The target is a probable 8-oxo-dGTPase from Bacteroidota, a MutT-like protein of the NUDIX hydrolase family. The site lies along a helix near its C-terminus and spreads onto the neighbouring loops.

Target sequence: MPKQEISITTDAVIFSTLSNTDYVLLIQRKNDPFKDEWALPGGFLETDETFETGAKRELKEETGLDVKALKQIGVFGAIGRDPRGRTISIAFVGTISSTPKVEAADDAKNAKWWPLNNLPNLAFDHSEIIAKALKAL

The binder was a 113-residue nanobody, which began as: QVQLVESGGGLVQPGRSLRLSCAASGYTFSSMALAWYRQAPGKQRELVASIFSDGDTDYADSVKGRFTISRDNGKNTVYLQMNSLKPEDTAVYYCNVFLTSYWGQGTQVTVSS

Here is the predicted structure of the unmutated complex.
């Protein structure tokens, strides 16, 4: 039987609008790869959770943000997107009407609302994931 | 670390075609969403077309049916085929890694008789 060494992660794109400026929630990575760079809240799926449950869990763990629902927007499996190995991300979008206080925790050293018109350079393929999330609104 | 270089602009008559190219270097091209923007004199820069790593595309209403974005991952290049050009297409056209600060220098397209 062939073995597949493929990991599943989730990523959450959380948008907010304040004073006609749109924001997205990002975390600053604590560890390699892409240490100190900005990324979407997310992480590896646990064996006993659904994709949406995993996305909400990682969002809460890394930022403290609790959301009621997320919408699945796509599957991101480009070869080479993750330098750690073969990783496929199941991405979600959510929107809120405010920029509540967020607190970095777990594997994140910082968490912040970034204006969409002035994003930092992003880890992995997360700029594409944000672009797909915008298209899905 | 990412460099983008546009080419293919020029002066053309209305109704004619041009093909713009954007060569990318310094990063994994096959996992990038690429976009073409344009900026006419005195106007805000506007999104013209985008292409995702899976080949999905999107177009501004003003160019649908006339412009086609495509990519060649073997050459790390994205293209904008512009058919049935109109004077209102006159602008500087920019290549961009979508939603990032990586921009090309721009190439001028002028549609005039």
């Amino acid at each position: 039987m062939p073995k597949q060494e493929i990991s599943i992660t989730t990523d959450a794109v959380i948008f907010s609008t304040l004073s006609n400026t749109d924001y997205v929630l990002l975390i600053q990575r604590k560890n390699d790869p892409f240490k100190d760079e900005w990324a979407l809240p997310g992480g590896f799926l646990e064996t006993d959770e659904t994709f949406e449950t995993g996305a909400k869990r990682e969002l809460k763990e890394e930022t403290g943000l609790d959301v009621k629902a997320l919408k699945q927007i796509g599957v991101f499996g480009a070869i080479g997107r993750d330098p750690r190995g073969r990783t496929i991300s199941i991405a979600f979008v959510g929107t809120i009407s405010s920029t509540p206080k967020v607190e970095a925790a777990d594997d994140a050293k910082n968490a912040k609302w970034w204006p969409l018109n002035n994003l930092p350079n992003l880890a992995f393929d997360h700029s594409e994931i944000i672009a797909k999330a915008l298209k899905a609104l | 670390q990412v460099q983008l270089v546009e080419s293919g602009g020029g002066l053309v008559q209305p109704g004619r075609s041009l093909r713009l190219s954007c060569a990318a270097s310094g990063y994994t091209f096959s996992s990038m969403a690429l976009a073409w923007y344009r900026q006419a004199p005195g106007k805000q820069r506007e999104l013209v077309a985008s292409i995702f790593s899976d080949g999905d595309t999107d177009y501004a209403d003003s160019v649908k049916g006339r412009f086609t974005i495509s990519r060649d991952n073997g050459k790390n290049t994205v293209y904008l085929q512009m058919n049935s050009l109109k004077p209102e297409d006159t602008a500087v056209y920019y290549c961009n890694v979508f939603l990032t600060s990586y921009w090309g220098q721009g190439t001028q397209v002028t549609v005039s008789s």

Residues are numbered sequentially along each chain, not by an antibody scheme. All structures and changes in binding described here were computed, and none was checked by experiment. Each step made one or two swaps in the best nanobody so far, called the template, and was judged against it.

The first step combined Thr28Pro in CDR1 with Ser101Thr in CDR3. Thr28 had no stable contact, while Ser101 only grazed the target's Asn121. Predicted binding was stronger, and both swaps entered the template. Pro28 rested on target Gly80, Thr101 packed against and hydrogen-bonded to Asn121, and the binder's Tyr27 gained a hydrogen bond to the backbone of target Phe124. Proline may have steadied CDR1, though either swap could account for the gain.

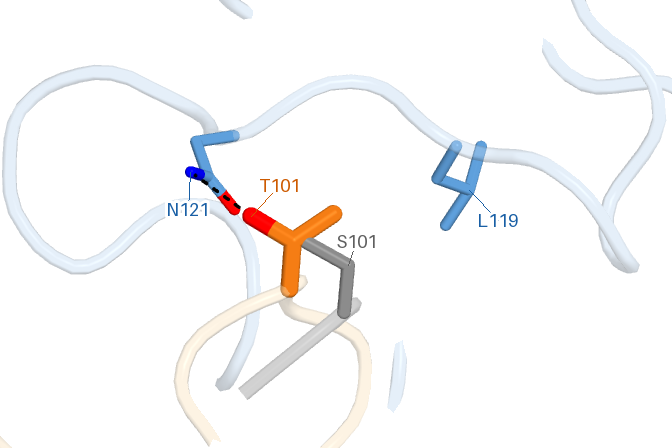
Ser101Thr beside target Leu119 and Asn121, with the old side chain gray, the new one orange and target residues blue. Each close-up shows one of several predicted models, with close polar atoms joined by dashes; the description keeps to bonds found in a majority of the models.

Next came Leu99Phe and Tyr102Arg, both in CDR3. Leu99 had touched Ile130 and Ala131 on the target helix, and Tyr102 had leaned on target Asn121. The modelled interface improved greatly, and the pair was carried forward. Phe99 kept leucine's partners and also reached target Leu119, Ser127 and Leu134, while Arg102 made no lasting contact. The larger ring probably filled this mostly hydrophobic patch better, although the step did not separate the two swaps.

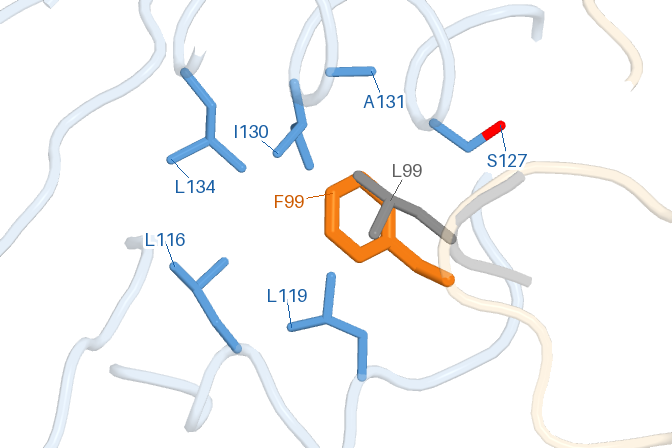
Leu99Phe among target Leu119, Ser127, Ile130, Ala131 and Leu134.

Ser31Ala removed a hydroxyl from a CDR1 residue lying against target Arg81. The variant was superior by the score and became the template. Ala31 still touched Arg81, and the binder's Tyr27 now packed against target Arg81 and Phe124 and hydrogen-bonded to the backbone of Asp125. Alanine may have let the loop settle closer, outweighing a lost salt bridge between binder Asp54 and target Lys132.

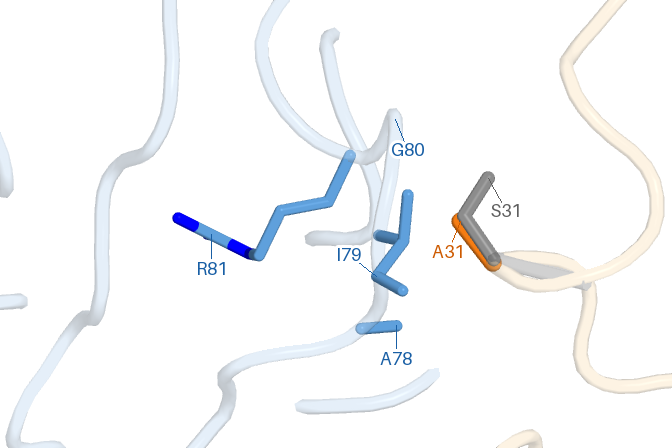
Ser31Ala beside the target loop from Ala78 to Arg81.

The fourth step paired Asp56Glu in CDR2 with Phe98Leu in CDR3. Asp56 had formed salt bridges with target Lys132 and Lys135, and Phe98 had covered target Ser127 and Ala131. Predicted binding was much weaker, so the template stood. Glu56 preserved the salt bridges, but Leu98 hardly reached the helix, which suggested that losing the ring was the problem.

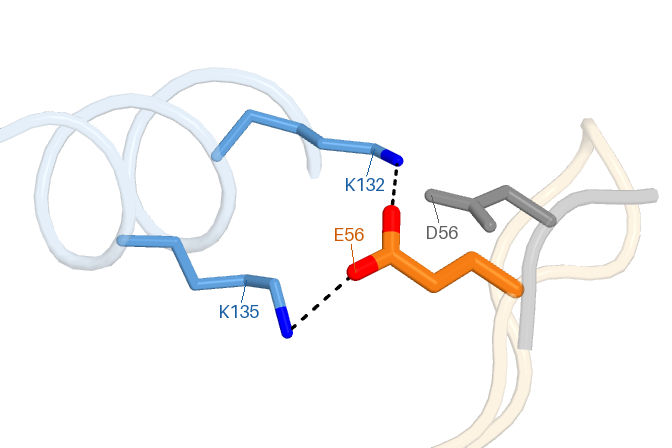
Asp56Glu with target Lys132 and Lys135.

Phe52Tyr added a hydroxyl to a CDR2 ring that sat against target Glu128 and Lys132. The result was about level by the score, and the swap was not kept. Tyr52 touched the same residues, so the ring presumably did the work in both versions.

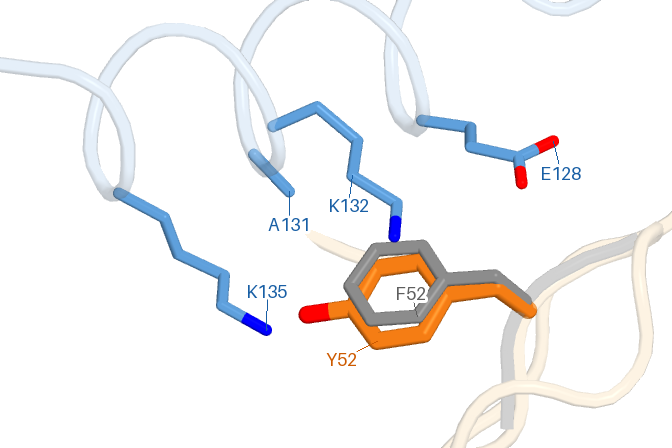
Phe52Tyr near target Glu128, Ala131, Lys132 and Lys135.

Phe98Leu and Phe99Leu then replaced the adjacent CDR3 rings together. Phe98 had lain on target Ser127 and Ala131, and Phe99 on those residues plus Leu119, Ile130 and Leu134. The modelled interface deteriorated, and both rings stayed in the template. Leu98 touched Ala131 and made a backbone hydrogen bond to Ser127, while Leu99 lost Ser127 and Leu134. Leucine is hydrophobic too, but it apparently covered too little of this surface.

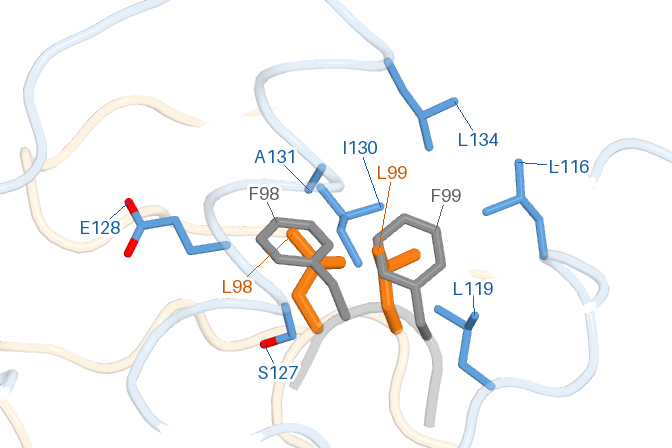
Phe98Leu and Phe99Leu facing target Leu119, Ser127, Ile130, Ala131 and Leu134.

The seventh step made Tyr27Phe and Pro28Thr in CDR1. Tyr27 had hydrogen-bonded to the target backbone at Arg81, Phe124 and Asp125, and Pro28 had rested on target Gly80. This variant was inferior by the score and was set aside. Thr28 still met Gly80, but Phe27 had no consistent contact. The tyrosine hydroxyl likely tethered its ring to the target loops, though removing proline may also have cost something.

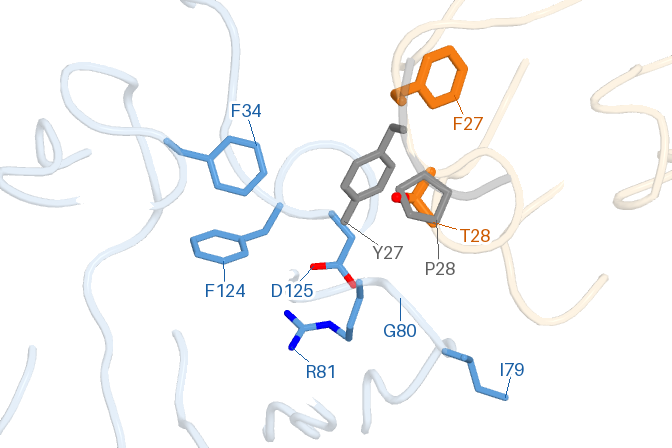
Tyr27Phe and Pro28Thr near target Gly80, Arg81, Phe124 and Asp125.

Phe99Met and Thr101His followed in CDR3, where Phe99 occupied the hydrophobic patch and Thr101 by now lay against target Asn118. Predicted binding was far weaker, and neither swap was retained. Met99 lost target Ser127 and Ile130, and the binder's Phe98 also slipped off Ser127. His101 kept Asn118 and hydrogen-bonded to the backbone of target Asn117. Flexible methionine may be a poor substitute for a rigid ring, but histidine could share the blame.

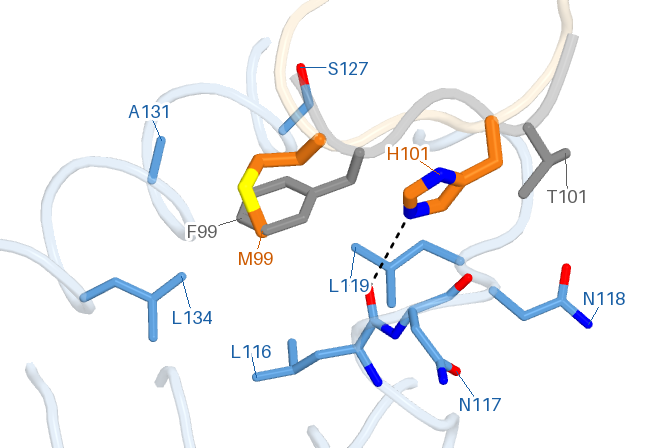
Phe99Met and Thr101His with target Asn117, Asn118, Leu119, Ala131 and Leu134.

The ninth step applied Phe98Leu alone, at the position over target Ser127 and Ala131. The modelled interface deteriorated sharply, leaving the template unchanged. Leu98 only brushed those residues, and binder Tyr27 lost its hydrogen bond to target Asp125. This swap was thus enough for a loss like that in the fourth step, probably through poorer packing. The contacts do not clearly explain why it did less harm alongside Phe99Leu.

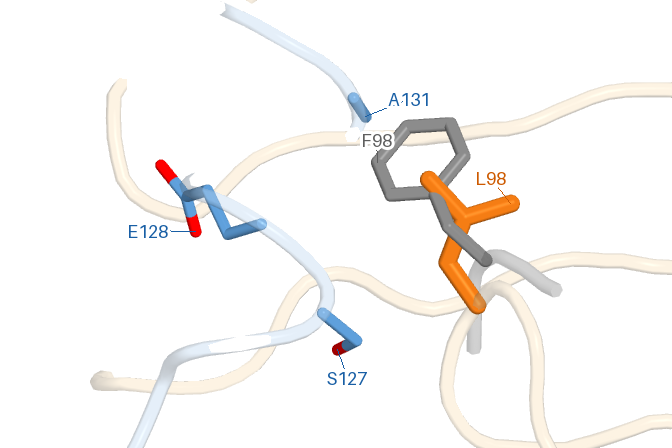
Phe98Leu over target Ser127, Glu128 and Ala131.

Asp56Val and Phe99Tyr came next, altering the acid that paired with target Lys132 and Lys135 and the ring in the hydrophobic patch. The variant was far inferior by the score and was dropped. Val56 held no steady contact, Tyr99 lost target Ser127, and binder Tyr27 gave up part of its hold on the loops. Removing a complementary charge and putting a hydroxyl among nonpolar groups could both have contributed.

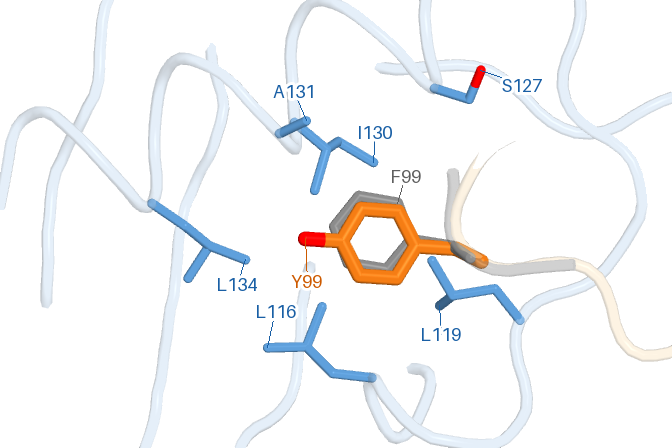
Phe99Tyr among target Leu119, Ser127, Ile130, Ala131 and Leu134.

The eleventh step joined Pro28Ser to Asp56Glu. The proline had touched target Gly80, and the aspartate the two target lysines. Predicted binding was weaker, so the template was kept. Glu56 maintained the salt bridges and Ser28 hydrogen-bonded to the Gly80 backbone, but binder Tyr27 lost its grip on target Arg81 and its packing against Phe124. This fits the idea that proline's stiffness helped position its neighbour.

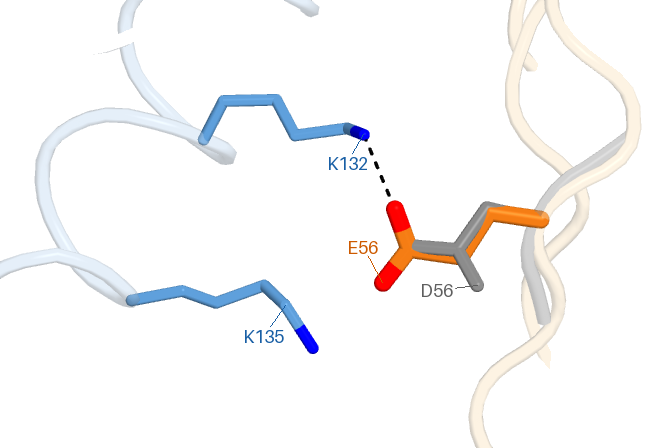
Asp56Glu beside target Lys132 and Lys135.

Asp56Glu was then made by itself, lengthening the side chain that bridged target Lys132 and Lys135. Predicted binding was essentially unchanged, and the template retained aspartate. Glu56 reached both lysines, so charge seemed to matter more than length here. That also pointed to Pro28Ser as the likely source of the previous loss.

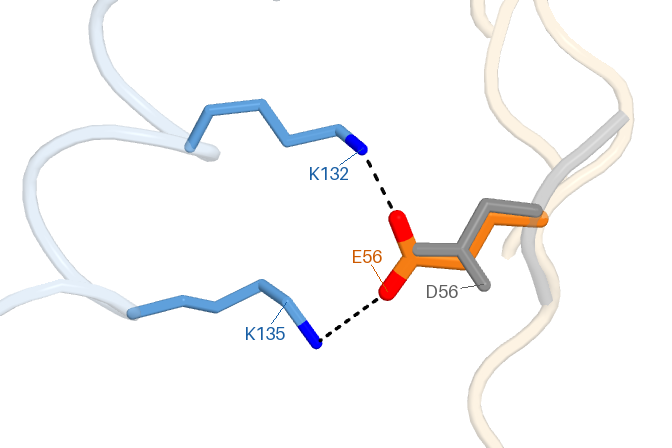
Asp56Glu facing target Lys132 and Lys135.

The thirteenth step was Phe99Tyr alone, on the ring that contacted target Leu119, Ser127, Ile130, Ala131 and Leu134. The modelled interface deteriorated, and the swap was discarded. Tyr99 kept those partners except Leu134. A hydroxyl is costly to take out of water without a hydrogen-bond partner, which may explain why this greasy patch favored phenylalanine.

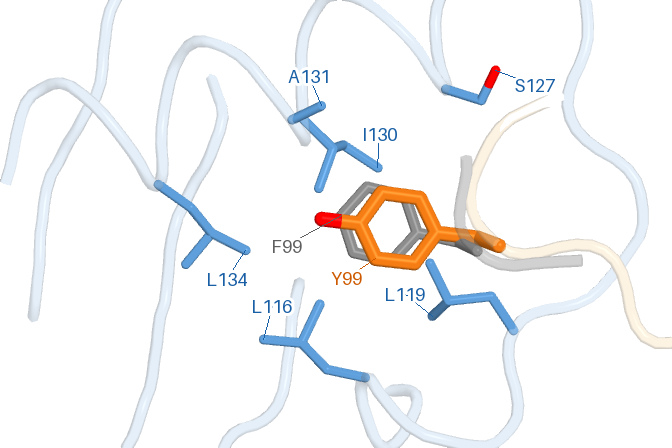
Phe99Tyr with target Leu116, Leu119, Ser127, Ile130, Ala131 and Leu134.

Ala33Lys in CDR1 arrived together with Phe98Ser. Ala33 had sat against target Glu128, and Phe98 against nearby Ser127 and Ala131. The design was far inferior by the score and was not adopted. It could not be placed reliably on the target, so its contacts are unknown. Lysine might have been too bulky despite its complementary charge, and serine may have left a gap over the helix.

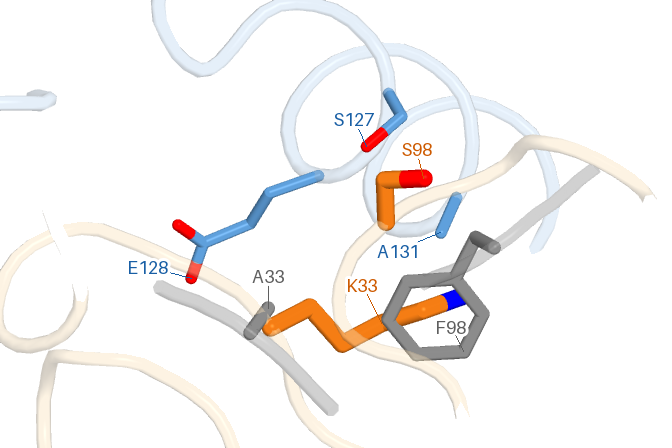
Ala33Lys and Phe98Ser, laid onto the template's pose, near target Ser127, Glu128 and Ala131.

The fifteenth step combined Asp56Arg with Phe98Tyr. Asp56 had paired with the target lysines, while Phe98 had rested on target Ser127 and Ala131. Predicted binding was much weaker, and the template stood. Again the model gave no trustworthy arrangement of the complex. Charge reversal was a plausible cause, and the effect of tyrosine at position 98 could not be judged separately.

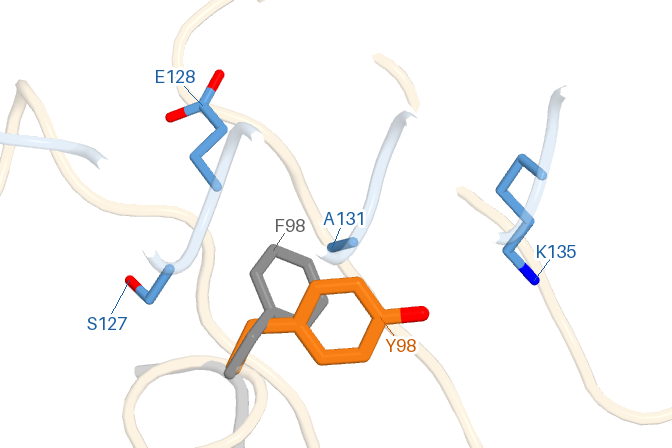
Phe98Tyr with target Ser127, Glu128, Ala131 and Lys135.

Asp56Arg on its own replaced the acid between target Lys132 and Lys135 with a base. The modelled interface deteriorated severely, and aspartate stayed. Both salt bridges from this position vanished, and Arg56 brought its positive charge close to Lys132. Attraction had probably turned into repulsion, consistent with glutamate being tolerated here.

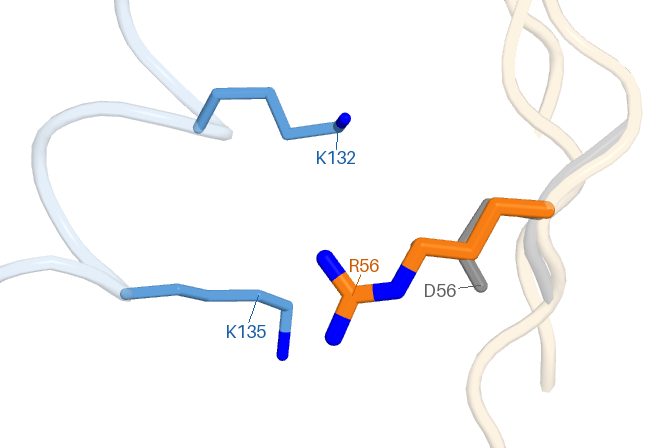
Asp56Arg beside target Lys132 and Lys135.

Ser53Asn in CDR2 was next paired with Phe98Pro. Ser53 had hydrogen-bonded to target Glu128 through both backbone and side chain, and Phe98 had covered target Ser127 and Ala131. The variant was far inferior by the score and was rejected. No dependable pose emerged to show why. Proline could have distorted CDR3 as well as removing the ring, and asparagine may have fitted poorly beside Glu128.

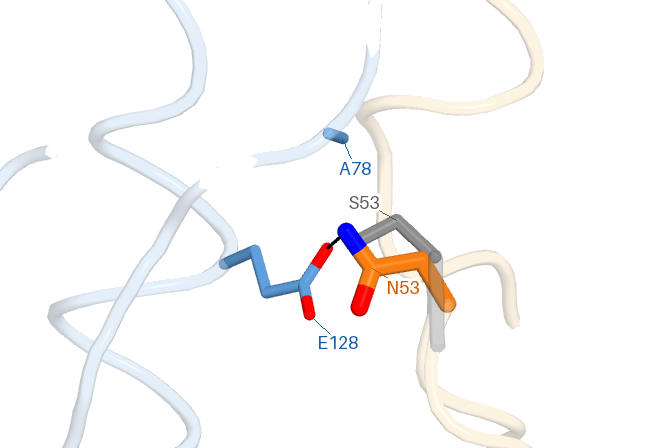
Ser53Asn near target Ala78 and Glu128.

The eighteenth step made Phe98Ser alone, putting a small polar residue where the ring had met target Ser127 and Ala131. Predicted binding was far weaker, and Phe98 remained. Ser98 merely skimmed Ser127 and no longer touched Ala131. Like leucine, serine seemed unable to supply the broad surface that phenylalanine laid on the helix.

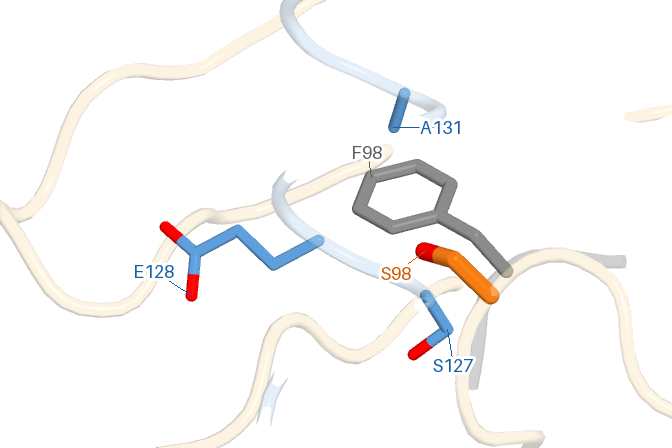
Phe98Ser over target Ser127, Glu128 and Ala131.

The best design overall was the template left by the third step, carrying Thr28Pro, Ser31Ala, Leu99Phe, Ser101Thr and Tyr102Arg. It was far superior to the start by the score, and its interface was predicted with confidence.

Final sequence: QVQLVESGGGLVQPGRSLRLSCAASGYPFSAMALAWYRQAPGKQRELVASIFSDGDTDYADSVKGRFTISRDNGKNTVYLQMNSLKPEDTAVYYCNVFFTTRWGQGTQVTVSS

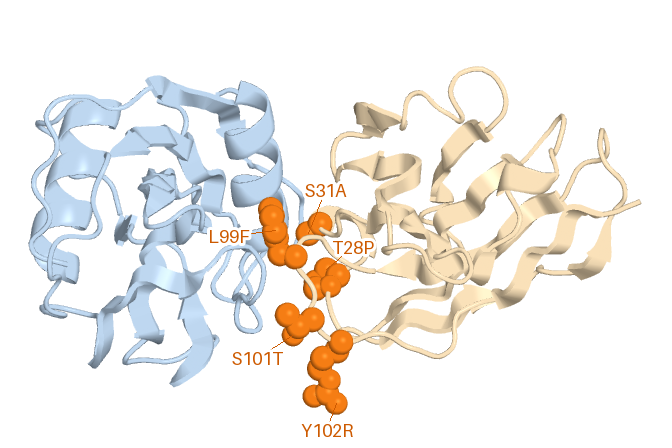
The whole final complex, with the target pale blue, the binder pale orange and side chains that differ from the start as orange spheres.

Against this target, the predictions favor phenylalanine at both binder positions 98 and 99. The first covers target Ser127 and Ala131, and the second extends into the hydrophobic patch around Leu119, Ile130 and Leu134. In CDR2 they favor an acid at 56, either aspartate or glutamate, facing target Lys132 and Lys135. Position 52 accepts phenylalanine or tyrosine. The binder's small Ala33 and Ser53 meet target Glu128, although neither was varied alone. In CDR1 the preferred arrangement is Tyr27 hydrogen-bonding to the backbone of the target loops, apparently supported by proline at 28 and alanine at 31.

The swaps to avoid, by these predictions, are smaller side chains at 98, a hydroxyl on the ring at 99 and a positive charge at 56. Removing the ring at 99, the hydroxyl at 27 or the proline at 28 also looks unfavorable, on the evidence of paired swaps. An extra contact is no guarantee of progress either: the salt bridge from binder Asp54 to target Lys132 returned in many variants whose predicted binding was weaker.